A phenylalanine on a helix, with a lysine as its next neighbor, marked the site where an antibody Fv met a bacterial DUF2188 domain-containing protein. Nothing was measured: all structures and effects on binding were computed.

Target: MPYYIYKIGPLNILSKQGQAESFKEAKAVANELRKQLDPKAGQAIKMIFAENELAAEDTLSQPREPDPSLAGDDY

Starting Fv: VH: QVQLVQSGAEVKKPGASVKVSCKGSGYWFTNYQIHWVRQAPGQRLEWIGEISPHNDITYYNQKFKGRVTLTVDISASTAYMELSSLRSEDTAVYYCARLEPTEDFYYVLSVWGQGTLVTVSS VL: DVVMTQSPLSLPVTPGEPASISCRSSQSVQVSETETALNWYLQKPGQSPQLLIYGASNRFSGVPDRFSGSGSGTDFTLKISRVEAEDVGVYYCMQSRYDPYTFGQGTKVEIK

Backbone model:
């Protein structure tokens, strides 16, 4: 499971920017992308630990509540 | 209940090694990084390093590189920190902490173990 | 390493009164226009650190609303609007933009 890196636009439009196998690598990529954002464009860079792009995008697209679990299922 | 439970206090002589354990419960151990932080008496907190249990990738604070080894035992849901060539300035409380995403996808150290006092004295 | 500097280092307070703690970083910990890698922790006597504020201004889950954070770039403030007895302990700011993660010296809040 990698860390997927997405750009999130003002209308919650998601654009995959990359992925990495470690948190530190993903953070370095995300931080470099953040330097390139237009300050007034209302964009964000987010990292998601997920099995695939579909799972990452599902997570990014959903309303969020404080929740301690990823999924209780056997993985 | 998400918990990190650490091994008990240790007293060591200079030049020895110590291995501190950190057992995770109440969550999928492989899905979260474990970070290690120490606090010497009267001093600020100091980050030691991180480990990803799912692929064993580690990163270390350069200050400790060569003396610290982070490992995991997935079957025991336990992370370990080993510090070698101990000196008196290594006397500190050693913490493990779990890195997790917030609802708005900041990554934070939110769940901490209770700490393990390691005393290095002659 | 990014140096985090807190002020004051000791803060005696009367219960019910406000408290304010300053944190300054040696370089910007702003990650983007909207994201700041600055966190606040409380370490109560005999306990491990607990997260209060992340991203300079976001209260972590379960943290009372009397705690608030502000600031950007290099200058940050934690405020407690009305100090309670349970708020005693040492407060740390921490930056997570640059490796290694670094913490401030701590501010000891105690009841006078």
């Amino acid at each position: 499971m990698p860390y997927y890196i997405y750009k999130i636009g003002p209308l919650n439009i998601l654009s995959k920017q990359g992925q990495a196998e470690s948190f530190k690598e993903a953070k370095a990529v995300a931080n470099e992308l953040r330097k390139q954002l237009d300050p007034k464009a209302g964009q964000a860079i987010k990292m998601i630990f997920a099995e695939n792009e579909l799972a990452a995008e599902d997570t990014l697209s959903q309303p969020r509540e404080p929740d301690p679990s990823l999924a209780g299922d056997d993985y | 209940q998400v918990q990190l439970v650490q091994s008990g206090a240790e007293v060591k002589k200079p030049g020895a090694s110590v291995k501190v354990s950190c057992k995770g419960s109440g969550y999928w151990f492989t899905n979260y990084q474990i970070h290690w932080v120490r606090q010497a008496p009267g001093q600020r907190l100091e980050w030691i390093g991180e480990i990803s249990p799912h692929n064993d990738i580690t990163y270390y604070n350069q200050k400790f590189k060569g003396r610290v080894t982070l490992t995991v035992d997935i079957s025991a849901s336990t992370a370990y920190m080993e510090l070698s060539s101990l000196r008196s300035e290594d006397t500190a409380v050693y913490y493990c902490a779990r890195l997790e995403p917030t609802e708005d996808f900041y990554y934070v150290l939110s769940v901490w173990g209770q700490g393990t006092l390691v005393t290095v004295s002659s | 390493d990014v140096v985090m500097t807190q002020s004051p280092l000791s803060l005696p307070v009367t219960p019910g009164e406000p408290a304010s703690i300053s944190c300054r970083s040696s370089q910007s910990v702003q990650v983007s226009e909207t994201e700041t890698a600055l966190n606040w922790y409380l370490q109560k006597p005999g306990q491990s650190p607990q997260l209060l504020i992340y991203g300079a201004s976001n209260r972590f889950s379960g943290v009372p609303d009397r705690f608030s954070g502000s600031g950007s770039g290099t200058d940050f403030t934690l405020k407690i609007s009305r100090v309670e007895a349970e708020d005693v302990g040492v407060y740390y700011c921490m930056q997570s933009r640059y490796d290694p993660y670094t913490f401030g010296q701590g501010t000891k809040v105690e009841i006078k």

HC and LC denote the antibody's heavy and light chains, each numbered sequentially. Every mutant was made from the working design, the best one up to that point.

## HC Y107L

HC Tyr107, in CDR-H3, lay against target Tyr3, Phe23 and Met47 and hydrogen-bonded to the Met47 backbone. Consider leucine in its place: it badly hurt predicted binding. No reliable pose emerged, plausibly because leucine supplied neither the broad ring nor the hydroxyl.

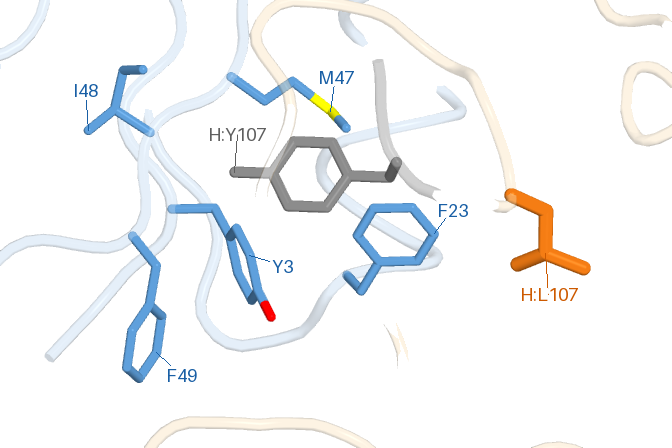
HC Y107L overlaid on the earlier pose, with the old side chain gray, the new one orange, and target residues including Tyr3, Phe23 and Met47 blue. These views use one predicted model apiece and draw its polar contacts as dashes; the text counts only contacts that most of the models share.

## HC Y32R/Y59K

HC Tyr32 grazed target Pro68, Ser69 and Leu70, while HC Tyr59 hydrogen-bonded to target Ser22 and rested on Lys24. Put simply, Y32R/Y59K was predicted to make the Fv stick far less tightly. The mutant could not be placed with confidence. Added positive charge probably suited this lysine-rich site poorly, though neither mutation was tested alone.

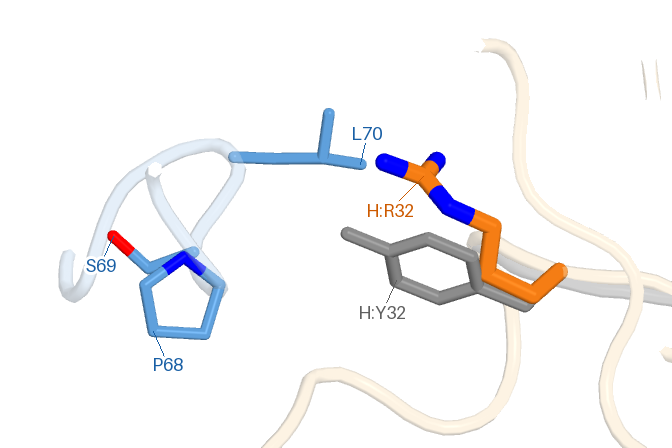
HC Y32R overlaid on the earlier pose, near target Pro68, Ser69 and Leu70.

## HC F105H

HC Phe105, in CDR-H3, contacted target Lys46, Ile48, Thr59 and Leu60. There was reason to expect that F105H made binding neither stronger nor weaker. Histidine kept all but Thr59, and HC Tyr107 gained a hydrogen bond to the target's Phe49 backbone. A smaller ring apparently sufficed, but phenylalanine was retained.

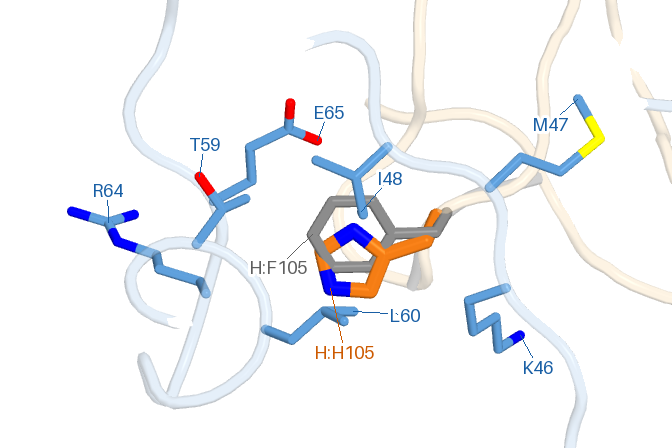
HC F105H among target Lys46, Ile48, Thr59 and Leu60.

## LC E33W

LC Glu33, in CDR-L1, leaned on Pro39 in a target loop. In the model, E33W seemed unfavorable to binding. The bulky indole may have fitted poorly, but no dependable pose was available to show why.

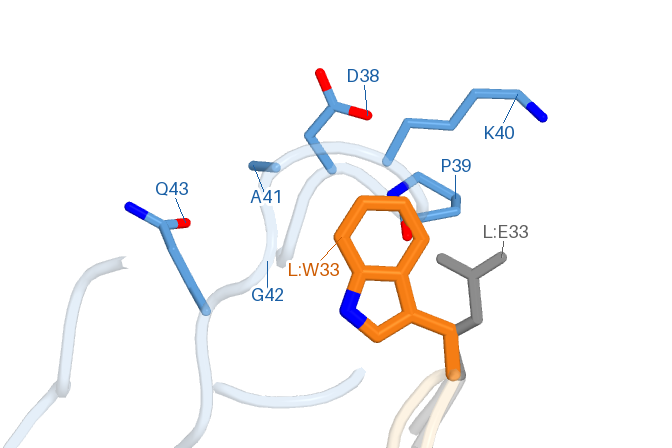
LC E33W overlaid on the earlier pose, beside target Asp38 through Gln43.

## LC R97L

LC Arg97, in CDR-L3, held its positive charge near target Lys35. Given R97L, predicted binding rose, and the mutant became the working design. Leucine only brushed target Lys27 and Asn31, so the gain probably came from relieving repulsion.

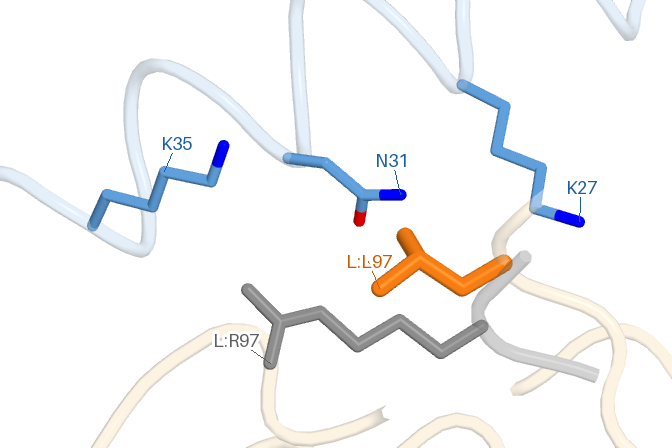
LC R97L near target Lys27, Asn31 and Lys35.

## LC E35H

LC Glu35, in CDR-L1, formed a salt bridge with target Arg34. Modelled engagement by the E35H mutant waned. Histidine still touched Arg34 and hydrogen-bonded to it, likely a poor substitute for a charge pair. The backbone hydrogen bond from HC Asp104 to target Lys46 also disappeared.

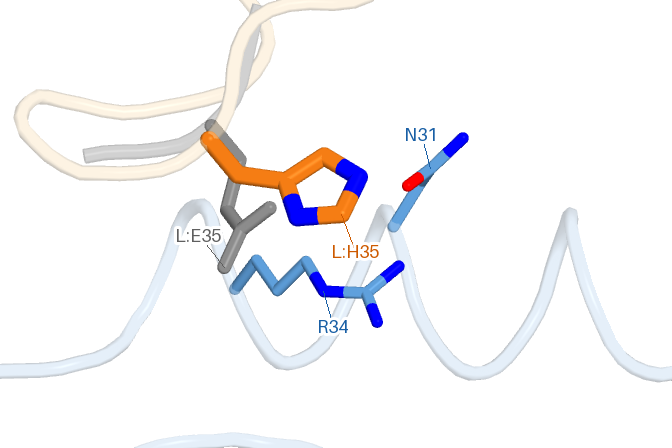
LC E35H beside target Asn31 and Arg34.

## LC A37D

LC Ala37, in CDR-L1, had no consistent contact with the target. Consider aspartate here: it greatly helped predicted binding and was carried forward. The carboxylate formed a salt bridge with target Lys27, apparently outweighing the loss of LC Tyr101's hydrogen bond to that lysine.

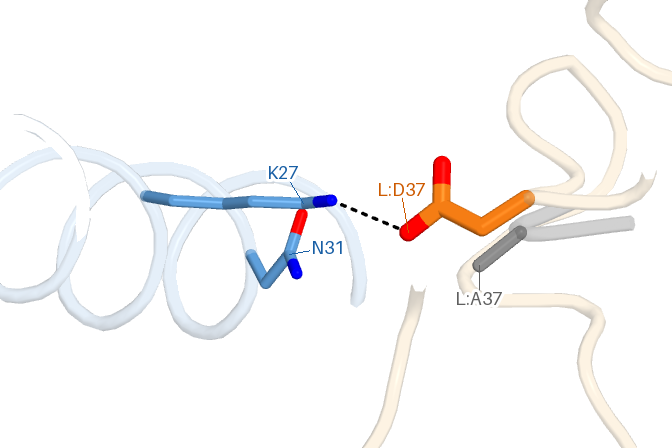
LC A37D beside target Lys27 and Asn31.

## LC E35D

LC Glu35 still paired with target Arg34. Put simply, the E35D mutant was predicted to stick much as before. Aspartate preserved both packing and salt bridge, suggesting that side-chain length mattered little. Glutamate stayed.

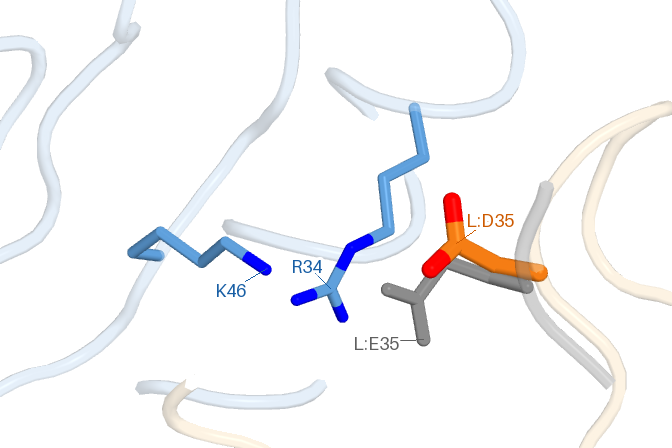
LC E35D with target Arg34 and Lys46.

## HC Q33L/LC S96D

HC Gln33, in CDR-H1, touched target Phe23, and the backbone of LC Ser96, in CDR-L3, hydrogen-bonded to target Lys27. There was reason to expect stronger binding from this pair, and both mutations entered the working design.

Both contacts persisted. HC Glu50 now packed against target Lys24, LC Tyr101 hydrogen-bonded to that lysine, and HC His54 settled against target Met1. Leucine may have suited the phenyl ring and aspartate the nearby positive charge, but their contributions could not be separated.

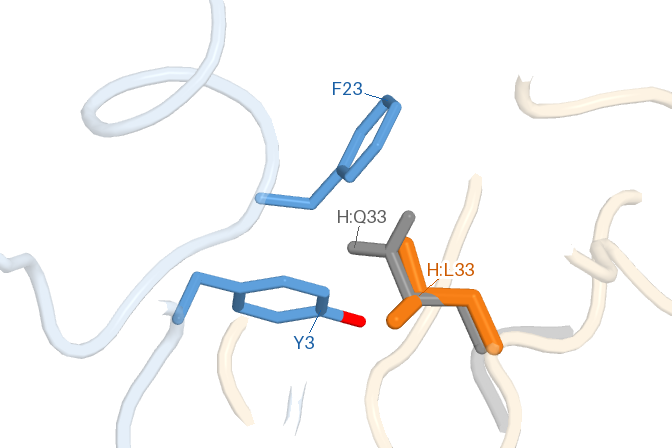
HC Q33L beside target Tyr3 and Phe23.

## HC E50W/D104Y

HC Glu50 formed a salt bridge with target Lys24, and the HC Asp104 backbone bonded to target Lys46. In the working design, E50W/D104Y seemed highly unfavorable to computed binding. No credible pose remained. Trading acids for bulky rings near lysines may have cost both attraction and fit, with either mutation potentially responsible.

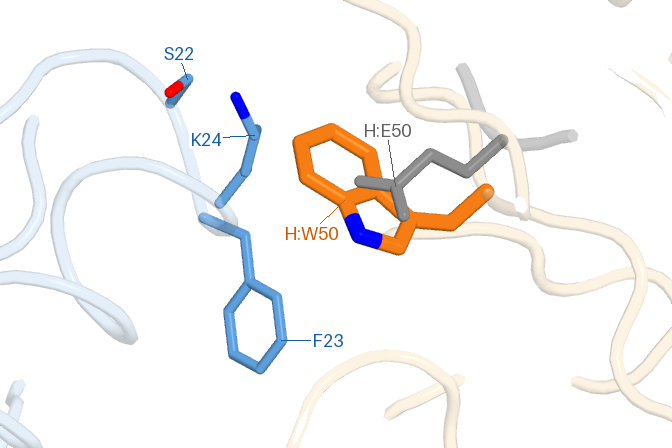
HC E50W near target Ser22, Phe23 and Lys24.

## HC I57Y/Y59W

In CDR-H2, HC Ile57 contacted target Glu21 and Ser22, while HC Tyr59 lay across target Ser22 and Lys24, hydrogen-bonding to the serine. Given I57Y/Y59W, predicted binding dropped. HC Tyr57 kept its predecessor's contacts, but HC Trp59 kept only Lys24, and HC Glu50 stopped packing against that lysine. The lost hydrogen bond was a plausible cause, though not an isolated one.

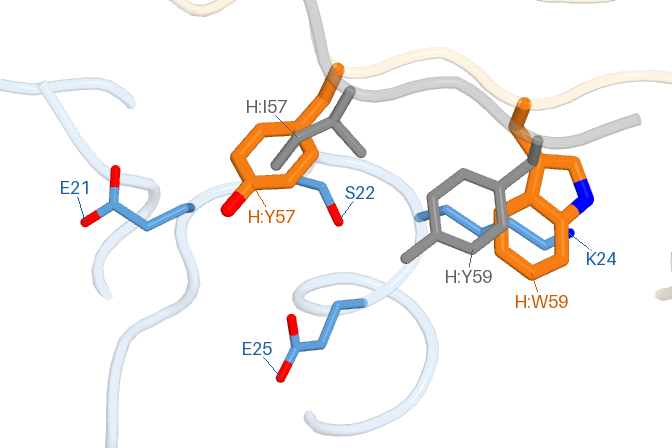
HC I57Y/Y59W with target Glu21, Ser22, Lys24 and Glu25.

## HC I57K

HC Ile57 rested on the target loop at Glu21 and Ser22. Predicted engagement by the I57K mutant persisted essentially unchanged. Lysine merely skimmed Ser22, and HC Tyr59 lost its packing there, suggesting that these contacts contributed little. Isoleucine was kept.

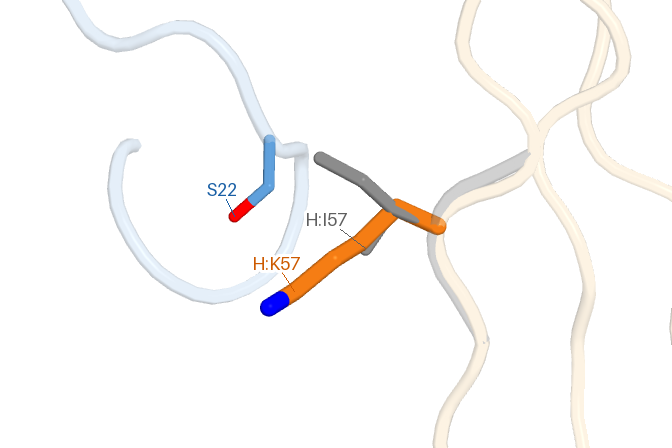
HC I57K near target Ser22, with the old binder overlaid on the new pose.

## LC V31I

LC Val31, in CDR-L1, met a target helix at Asn31 and Arg34. Consider the slightly larger isoleucine: it left predicted binding about the same and was not adopted. It touched the same residues, so the extra carbon apparently added little.

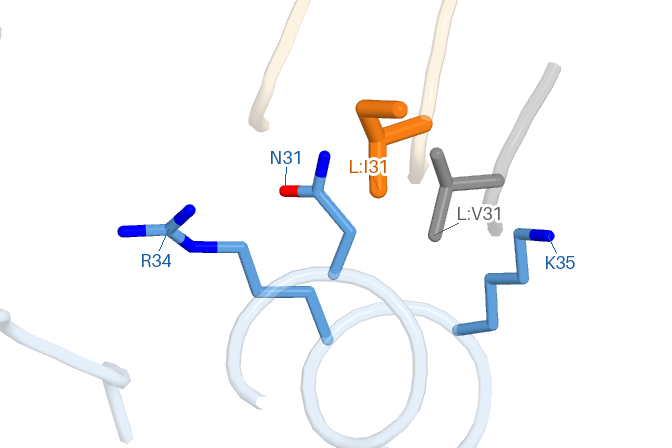
LC V31I beside target Asn31, Arg34 and Lys35.

## HC L33H

HC Leu33 sat against target Phe23. Put simply, L33H made the modelled Fv stick far less tightly. Histidine kept that contact and hydrogen-bonded to target Tyr3, and LC Asp96 gained a salt bridge with target Lys27, while HC Asn31 lost target Phe49. These contacts did not explain so large a decline; burying a polar ring may have been costly.

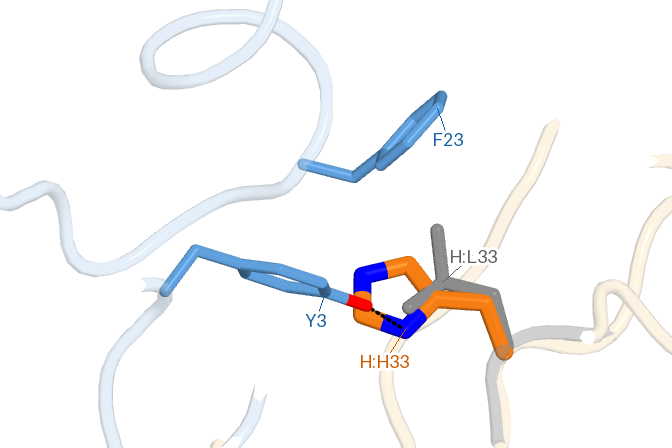
HC L33H near target Tyr3 and Phe23, with the old binder overlaid on the new pose.

## HC Y107L in a new background

HC Tyr107 still contacted target Tyr3, Phe23 and Met47. There was again reason to expect far weaker binding from Y107L. No trustworthy pose was found, suggesting that the gains elsewhere could not replace the ring and its hydrogen bond.

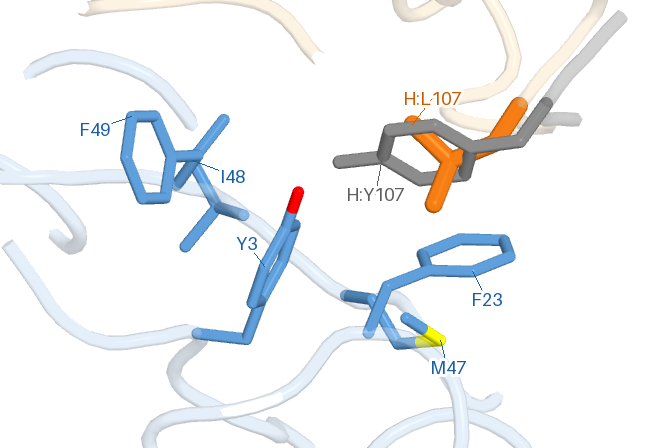
HC Y107L with target Tyr3, Phe23 and Met47.

## HC L33I

HC Leu33 offered target Phe23 an aliphatic surface. L33I seemed inconsequential for predicted binding, and leucine stayed. Isoleucine made the same contact, so nonpolar character probably mattered more than branching.

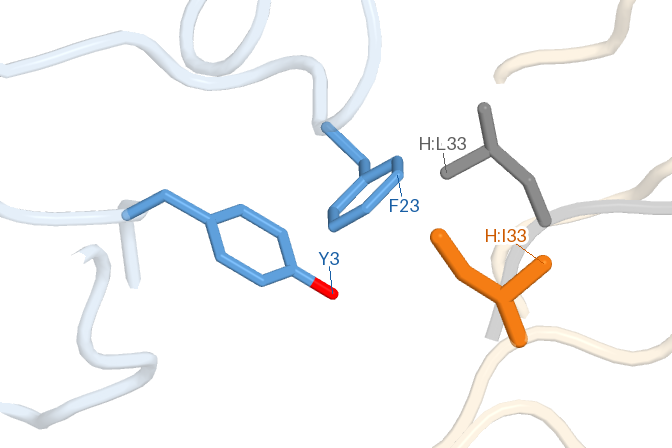
HC L33I beside target Tyr3 and Phe23.

## HC I57K/LC E35H

HC Ile57 touched target Glu21 and Ser22, and LC Glu35 by now lay against target Arg34 without a salt bridge. Given both mutations, predicted binding stayed level, and neither was kept.

Lysine grazed Ser22, histidine stayed against Arg34, and the pose shifted. HC Phe105 traded target Ile48 and Thr59 for Ala44 and a backbone hydrogen bond to Arg34. LC Val31 reached target Lys35, while HC Asp104 lost its bond to target Lys46. E35H may have been tolerated this time because there was no salt bridge to lose, or because the shift compensated.

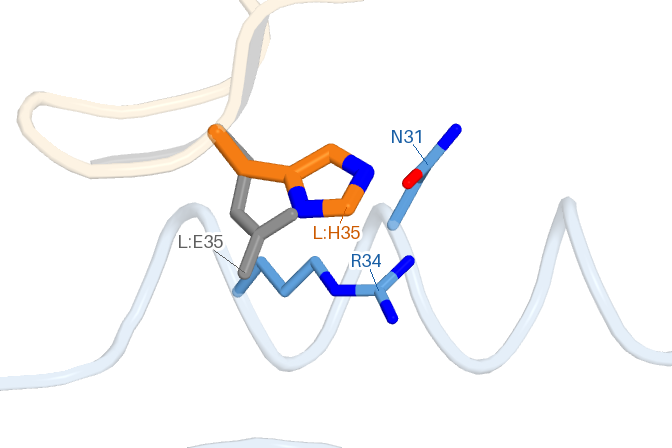
LC E35H near target Asn31 and Arg34.

## What the target favored

The best design carried HC Q33L and LC A37D/S96D/R97L. It was predicted to bind far better than the starting Fv, with a confidently modelled interface.

Final Fv: VH: QVQLVQSGAEVKKPGASVKVSCKGSGYWFTNYLIHWVRQAPGQRLEWIGEISPHNDITYYNQKFKGRVTLTVDISASTAYMELSSLRSEDTAVYYCARLEPTEDFYYVLSVWGQGTLVTVSS VL: DVVMTQSPLSLPVTPGEPASISCRSSQSVQVSETETDLNWYLQKPGQSPQLLIYGASNRFSGVPDRFSGSGSGTDFTLKISRVEAEDVGVYYCMQDLYDPYTFGQGTKVEIK

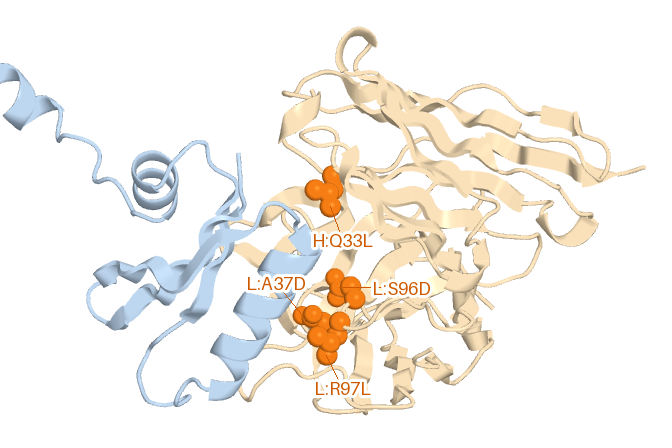
The final complex, with the target pale blue, the binder pale orange and the mutated side chains as orange spheres.

Around target Phe23, the predictions favored tyrosine at HC 107, bonded to the target's Met47 backbone, and leucine or isoleucine at HC 33. Opposite the lysines they favored acids, most clearly LC Asp37 for target Lys27, while HC Glu50 and LC Asp99 paired with target Lys24. They also preferred a neutral residue at LC 97 and, less certainly, tyrosine at HC 59. HC 57, HC 105 and LC 31 allowed some variation, and either acid served at LC 35, where histidine depended on context.

The predictions argued against losing the tyrosine at HC 107, placing histidine at HC 33 or tryptophan at LC 33, replacing acids near the target's lysines with bulky rings, and bringing positive charge close to those lysines.